The target is a phage protein.

Target sequence: MDNRIFFNPGDSIANINDYNEAVRKGQIFKKKKKEDELVIARGKGDEEYAIFYAKDALPSDHSSHPQGYEVTKRI

Starting minibinder: NNPDEPSPAERRLIARSRAKLEAAARAMKGLPRSRARLLRIIDEMPEMDGDMIASYLKIRANADPDFHRHVGGIIAQFERELREIKRRQ

The predicted pose of the binder on its target:
């Protein structure tokens, strides 16, 4: 609960069922884009893990259709 | 072959598809948000494998109907060719 951050689902880079695969793909991508922090996160009620840029995070009172995500890893 | 890296055939498909996406971005006049989303993907494509590129494009197309209208056919063709490459090794 303490790691909840808001994103637009449409800002996801990839949605992956397997957590270890999500981390692996994120780490490969990060290897080439070292300046941009990535977040592996899962929305409430979602089965898939999403990969986001941390800088795409939204404030909780944003007027677009943001969704709360539980952050499981930062890369 | 390293499973973490695209094959030569996949790299060629990515390069061809990137050129098509660049042309689609130029055709997105009056659609600055959709164009910006597409240009960001184009810039990042050299760092991605084909499965990630397809996912990235599809996620944007699902969220943005103008994006979908301009690049949906390119996405579908990319996915078909990627499947063919993987079937042939």
């Amino acid at each position: 609960m303490d790691n909840r951050i808001f994103f637009n689902p449409g800002d996801s880079i990839a949605n992956i069922n397997d957590y270890n695969e999500a981390v692996r793909k994120g780490q490969i991508f990060k290897k080439k884009k070292k300046e941009d922090e990535l977040v592996i996160a899962r929305g409430k009620g979602d089965e898939e893990y999403a990969i986001f840029y941390a800088k795409d995070a939204l404030p909780s009172d944003h007027s677009s259709h943001p969704q709360g995500y539980e952050v499981t890893k930062r890369i | 072959n390293n499973p973490d890296e695209p094959s030569p055939a996949e790299r060629r498909l990515i390069a061809r598809s990137r050129a098509k996406l660049e042309a689609a971005a130029r055709a997105m006049k009056g659609l600055p948000r959709s164009r910006a989303r597409l240009l960001r993907i184009i810039d990042e494509m050299p760092e991605m494998d084909g499965d990630m590129i397809a996912s990235y494009l599809k996620i944007r197309a699902n969220a943005d109907p103008d994006f979908h209208r301009h690049v949906g056919g390119i996405i579908a063709q990319f996915e078909r060719e990627l499947r063919e490459i993987k079937r042939r090794q």

Every structure and outcome here is a computed prediction, and no binding was measured.

Q: Does the binder lose or gain affinity with R40L?

A: Neither, in the prediction. Binder R40, in helix 2, lies against target Y53 and forms a salt bridge with target D56, close to the like-charged K55. Leucine keeps no steady contact, but new salt bridges from binder R37 to target D56 and binder E44 to target K33 may compensate. The starting sequence remains the working design.

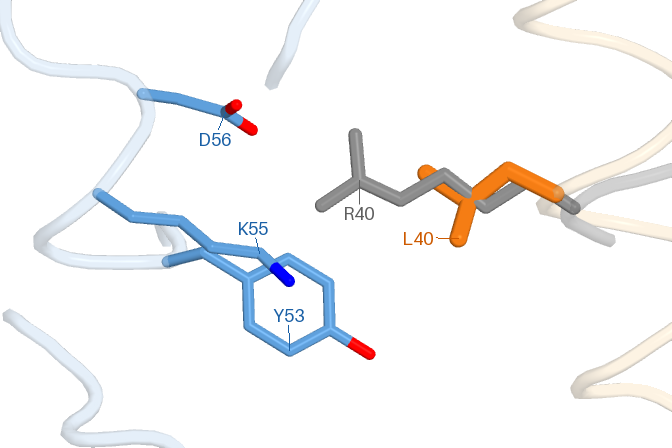
R40L beside target Y53, K55 and D56, with the old side chain gray, the new one orange and target residues blue. Here and below, any dashes link polar atoms that lie close in one sampled model; the text goes by what most predictions agree on, which may be fewer bonds.

Q: What effect does E44D have on affinity?

A: Predicted affinity increases. The shorter acid in helix 2 keeps the hydrogen bond to target Y53, packs against target F29 instead of Y53, and pairs with target K33, as binder D43 now does too. Aspartate seems to place its charge better for that lysine. E44D joins the working design.

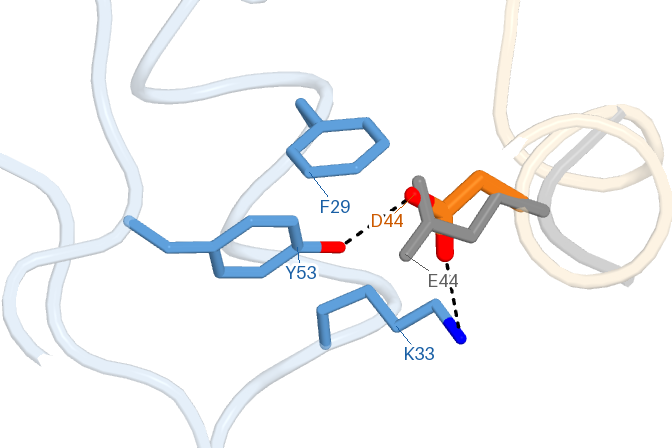
E44D with target F29, K33 and Y53.

Q: Is R40H harmful or helpful?

A: Harmful, according to the model. Histidine only grazes target Y53 and loses the salt bridge to target D56, probably because it is short and mostly uncharged. Unlike in the leucine candidate, binder R37 does not take over that bridge. R40 stays.

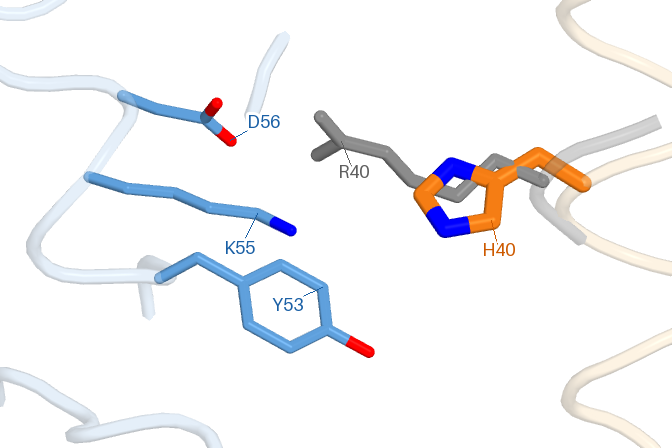
R40H with target Y53, K55 and D56.

Q: Is S55W affinity-enhancing, affinity-reducing or affinity-neutral?

A: Strongly affinity-reducing, as modelled. Binder S55, in helix 3, lightly touches target I13, A14 and N15. With tryptophan the binder cannot be placed confidently, which suggests there is too little room for so large a ring. Serine is kept.

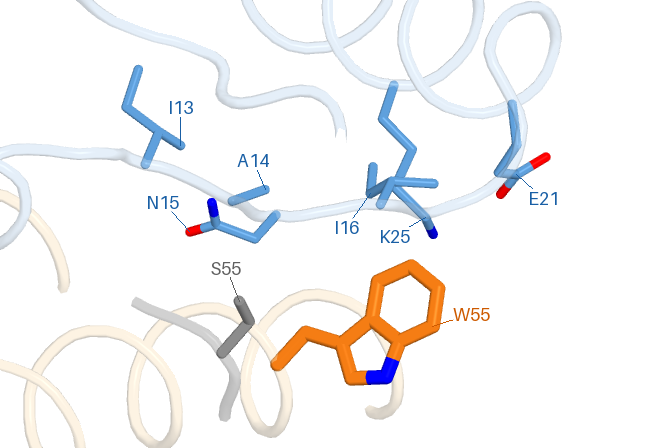
S55W with target I13, A14, N15, I16, E21 and K25.

Q: Would A63G compromise the binder's hold on the target?

A: Yes, the predicted hold weakens. Binder A63, in helix 3, just brushes target G10, and glycine has no lasting contact. So small a loss explains little, though glycine's flexibility may also destabilise the helix. The substitution is dropped.

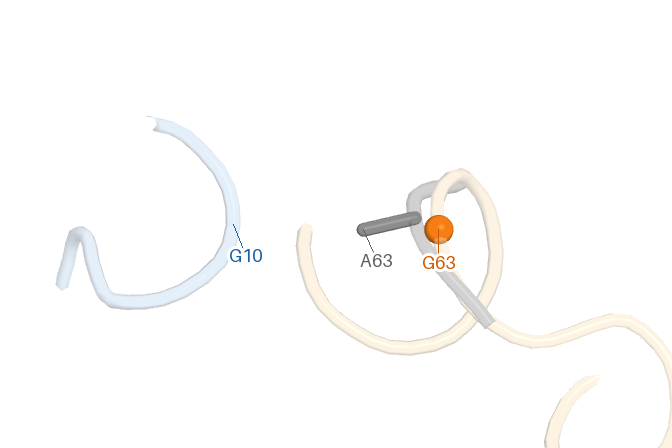
A63G with target G10.

Q: Would R40D be a step backward for this binder?

A: Yes, computed binding worsens greatly. The contacts with target Y53 and D56 disappear, as does the salt bridge from binder D43 to target K33. An acid here may repel D56, which arginine attracted. The working design keeps R40.

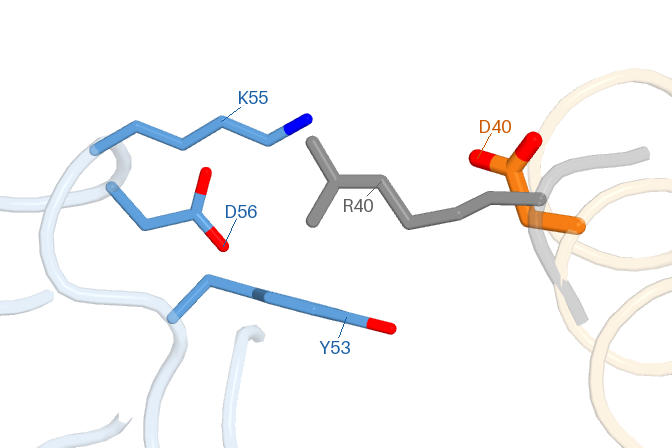
R40D with target Y53, K55 and D56.

Q: Does a candidate with both M48L and R60K lose or gain affinity?

A: It loses predicted affinity. At binder loop position 48, leucine rests on target F29 as methionine did. In helix 3, binder R60 hydrogen-bonds to the backbone of target G10, D11 and S12, whereas lysine reaches only G10. Losing arginine's broad, branched tip is the likelier cause, although neither substitution is tested alone. Neither is kept.

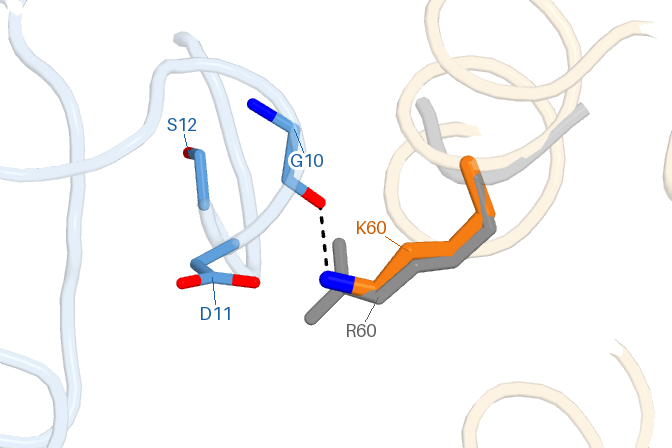
R60K with target G10, D11 and S12.

Q: How does R60Y affect affinity for the target?

A: Modelled affinity decreases sharply, and no reliable binding position emerges. Tyrosine's single hydroxyl presumably cannot replace arginine's hydrogen bonds along the backbone of target G10, D11 and S12. R60 stays.

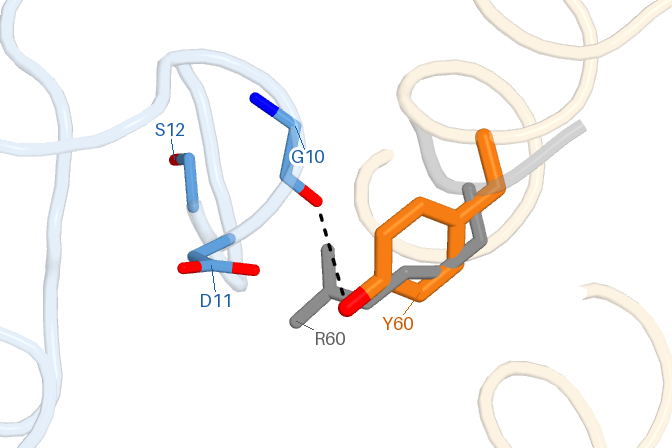
R60Y with target G10, D11 and S12.

Q: Are D4Y and R60D together harmful or helpful?

A: Very harmful, in the prediction. D4Y removes a binder loop acid that pairs with target R24 and lies against target I28. R60D removes the backbone-binding arginine and puts an acid near target D11. The resulting complex is uncertain, and the blame cannot be divided between the two. Both are discarded.

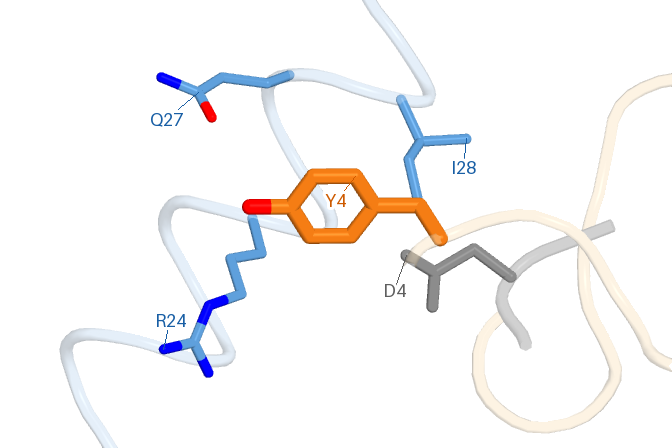
D4Y with target R24, Q27 and I28.

Q: Does R40F count as affinity-enhancing, affinity-reducing or affinity-neutral?

A: It is predicted to be severely affinity-reducing. Phenylalanine cannot form arginine's salt bridge with target D56, and the model finds no convincing placement for the binder. The contacts do not explain why it fares so much worse than leucine did. R40 remains.

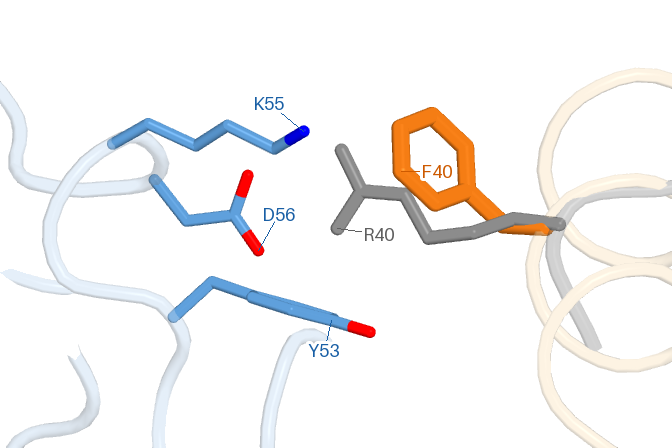
R40F laid onto the earlier design's pose, with target Y53, K55 and D56.

Q: Is D44F likely to compromise the hold on the target?

A: Yes, the computed hold is far weaker. The ring sits against target F29, K33 and Y53 but makes neither aspartate's salt bridge nor its hydrogen bond. Binder D49 also loses its bridge to target K25, though binder R37 gains bridges to target D11 and D56. Packing alone seems a poor substitute for polar bonds here, and D44 stays.

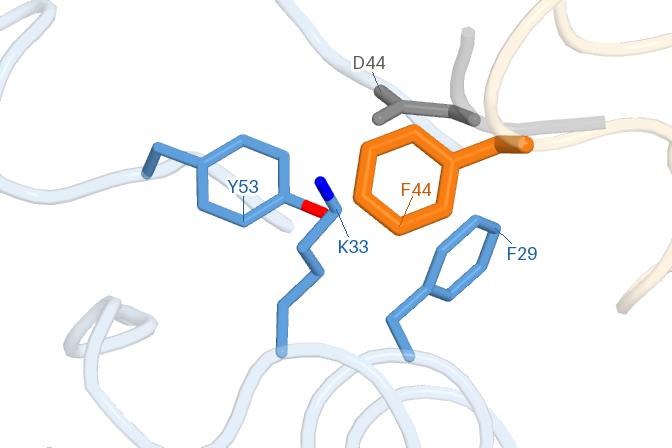
D44F with target F29, K33 and Y53.

Q: Would I59A with A63S be a step backward?

A: No, a predicted step forward. In helix 3, binder A59 still meets target G10 but gives up S12 and A14, while position 63 still only skims G10. Binder R37 gains salt bridges to target D11 and D56, and binder M52 reaches target A14, although binder R60 loses target D11 and S12. A smaller residue at 59 may let the helix settle differently, but this candidate cannot separate the two substitutions. Both enter the working design.

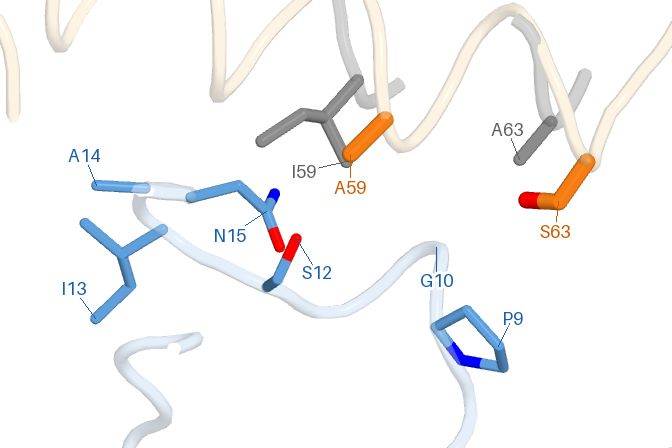
I59A and A63S with target P9, G10, S12, I13, A14 and N15.

Q: Is affinity lost or gained with M52Q?

A: Much is lost, as modelled. Binder M52, in helix 3, nestles against target A14, K25 and F29. Glutamine makes only glancing contact with target I13 and K25, and binder R60 loses its hydrogen bond to target G10. A polar amide probably suits this largely nonpolar patch poorly. M52 is retained.

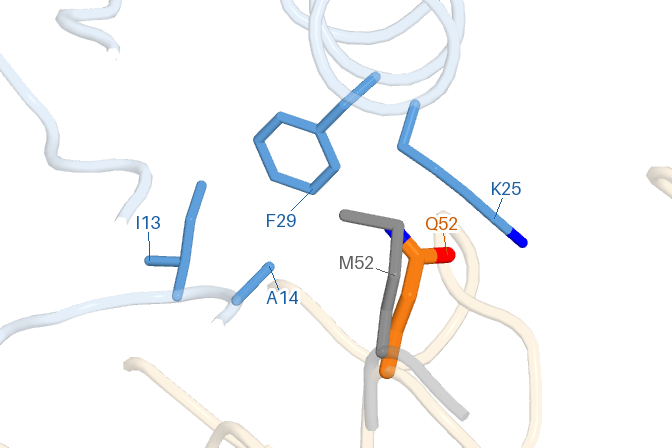
M52Q with target I13, A14, K25 and F29.

Q: What does M52L do to affinity?

A: Predicted affinity falls steeply. Leucine keeps target K25 but misses A14 and F29, and binder E47 also loses contact with target F29. Being hydrophobic is apparently not enough, and the position seems to need reach as well. Methionine stays.

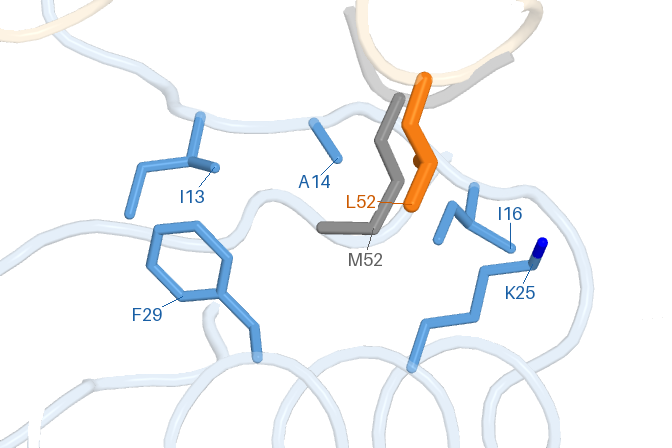
M52L with target I13, A14, I16, K25 and F29.

Q: Does Y56F harm or help?

A: It does great harm to predicted binding. Binder Y56, in helix 3, lies against target S12 and I13, and with phenylalanine the binder has no dependable placement. Only a hydroxyl is removed, and since it shows no hydrogen bond to the target, the contacts leave the loss unexplained. Y56 is kept.

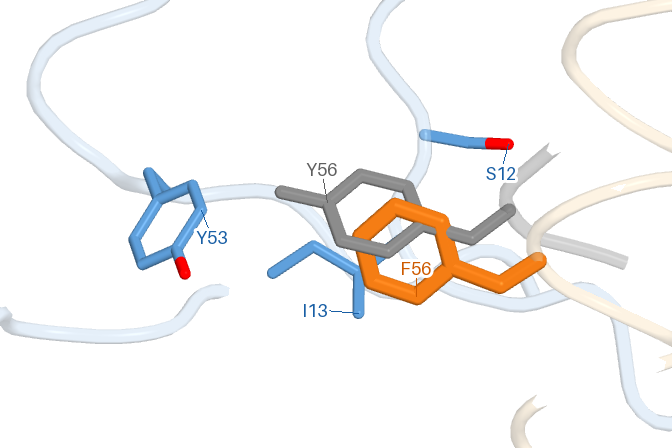
Y56F with target S12, I13 and Y53.

Q: Is M52W best classed as affinity-enhancing, affinity-reducing or affinity-neutral?

A: Affinity-neutral, as computed. Tryptophan covers target A14, K25 and F29 as methionine does, supporting the idea that reach matters, and hydrogen-bonds to the backbone of target I13. Losses elsewhere may offset that, including the bridge from binder D49 to target K25 and the hydrogen bond from binder S55 to the backbone of target N15. The working design keeps M52.

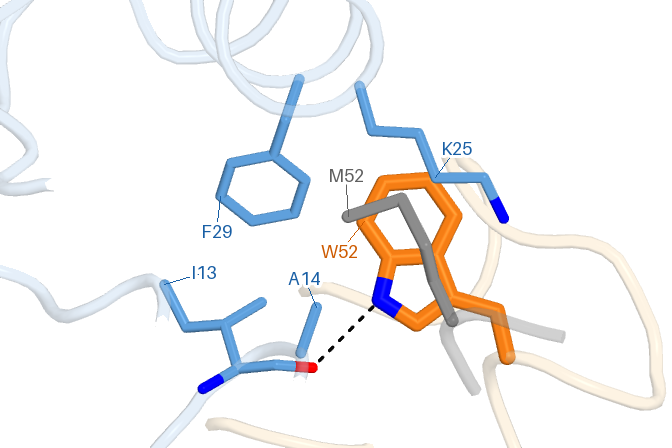
M52W with target I13, A14, K25 and F29.

Q: Would A59S loosen the binder's hold?

A: Unlikely, as the predicted hold stays about the same. Serine keeps the contact with target G10 and adds hydrogen bonds to target S12 and N15. These may only repay the cost of taking a hydroxyl out of water. A59 remains.

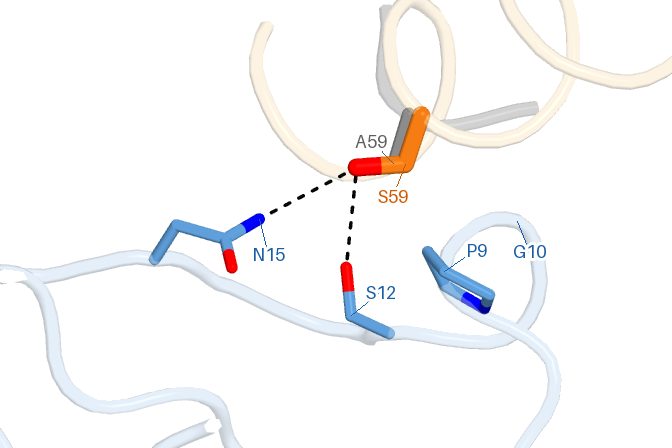
A59S with target P9, G10, S12 and N15.

Q: Would E47Y set this binder back?

A: No, the model ranks it a step forward. This binder loop position touches target F29, K32 and K33 both before and after, but an aromatic ring plausibly fits the phenylalanine and the lysines' carbon chains better. Binder E5 gains a salt bridge to target K32, and binder M48 and S55 gain packing against target I13 and A14 respectively. Binder R37 loses its bridges, and binder M52 leaves target F29. E47Y is carried forward.

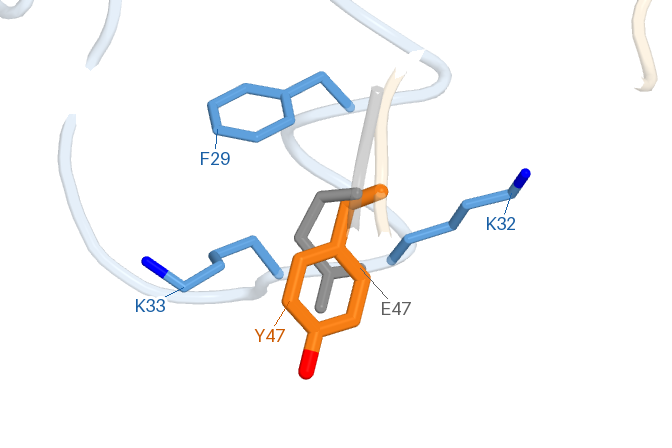
E47Y with target F29, K32 and K33.

Q: Does the S63A candidate lose or gain affinity?

A: Neither gain nor loss is predicted. Either residue scarcely reaches target G10, and the only addition is packing between binder D44 and target K33. This suggests that I59A drove the earlier paired improvement, although Y47 is now present too. S63 stays.

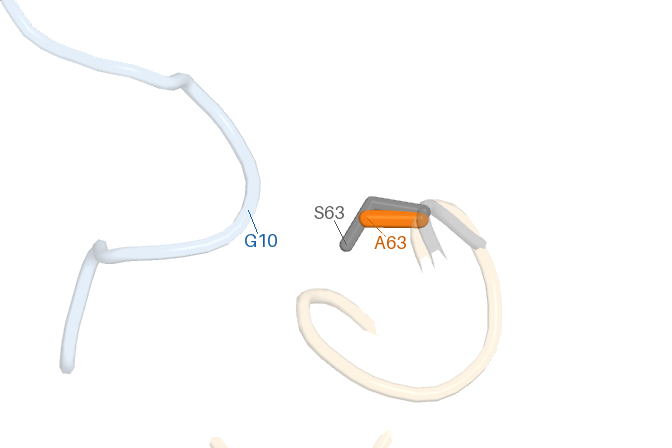
S63A with target G10.

The best design overall carries E44D, E47Y, I59A and A63S. It is predicted to bind far better than the start, with a confidently modelled interface.

Final sequence: NNPDEPSPAERRLIARSRAKLEAAARAMKGLPRSRARLLRIIDDMPYMDGDMIASYLKARANSDPDFHRHVGGIIAQFERELREIKRRQ

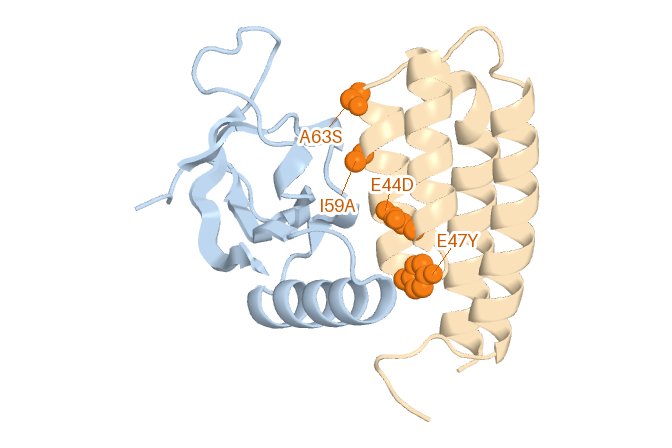
The whole final complex, with the target pale blue, the binder pale orange and the side chains that differ from the start as orange spheres.

Against this target, the predictions favor a short acid at binder position 44, bonding to target K33 and Y53, and a tyrosine at binder 47, lying over target F29, K32 and K33. They favor arginine at binder 60 for the backbone of target G10, D11 and S12, and at binder 40 for target Y53 and D56, although leucine at 40 is tolerated in the starting design. Along binder helix 3, they prefer a far-reaching, largely nonpolar side chain at 52, such as methionine or tryptophan, with tyrosine at 56, serine at 55, and alanine or serine at 59 and 63.

On the binder, they argue against histidine, aspartate or phenylalanine at 40, phenylalanine at 44 or 56, glutamine or leucine at 52, tryptophan at 55, glycine at 63, and giving up the arginine at 60.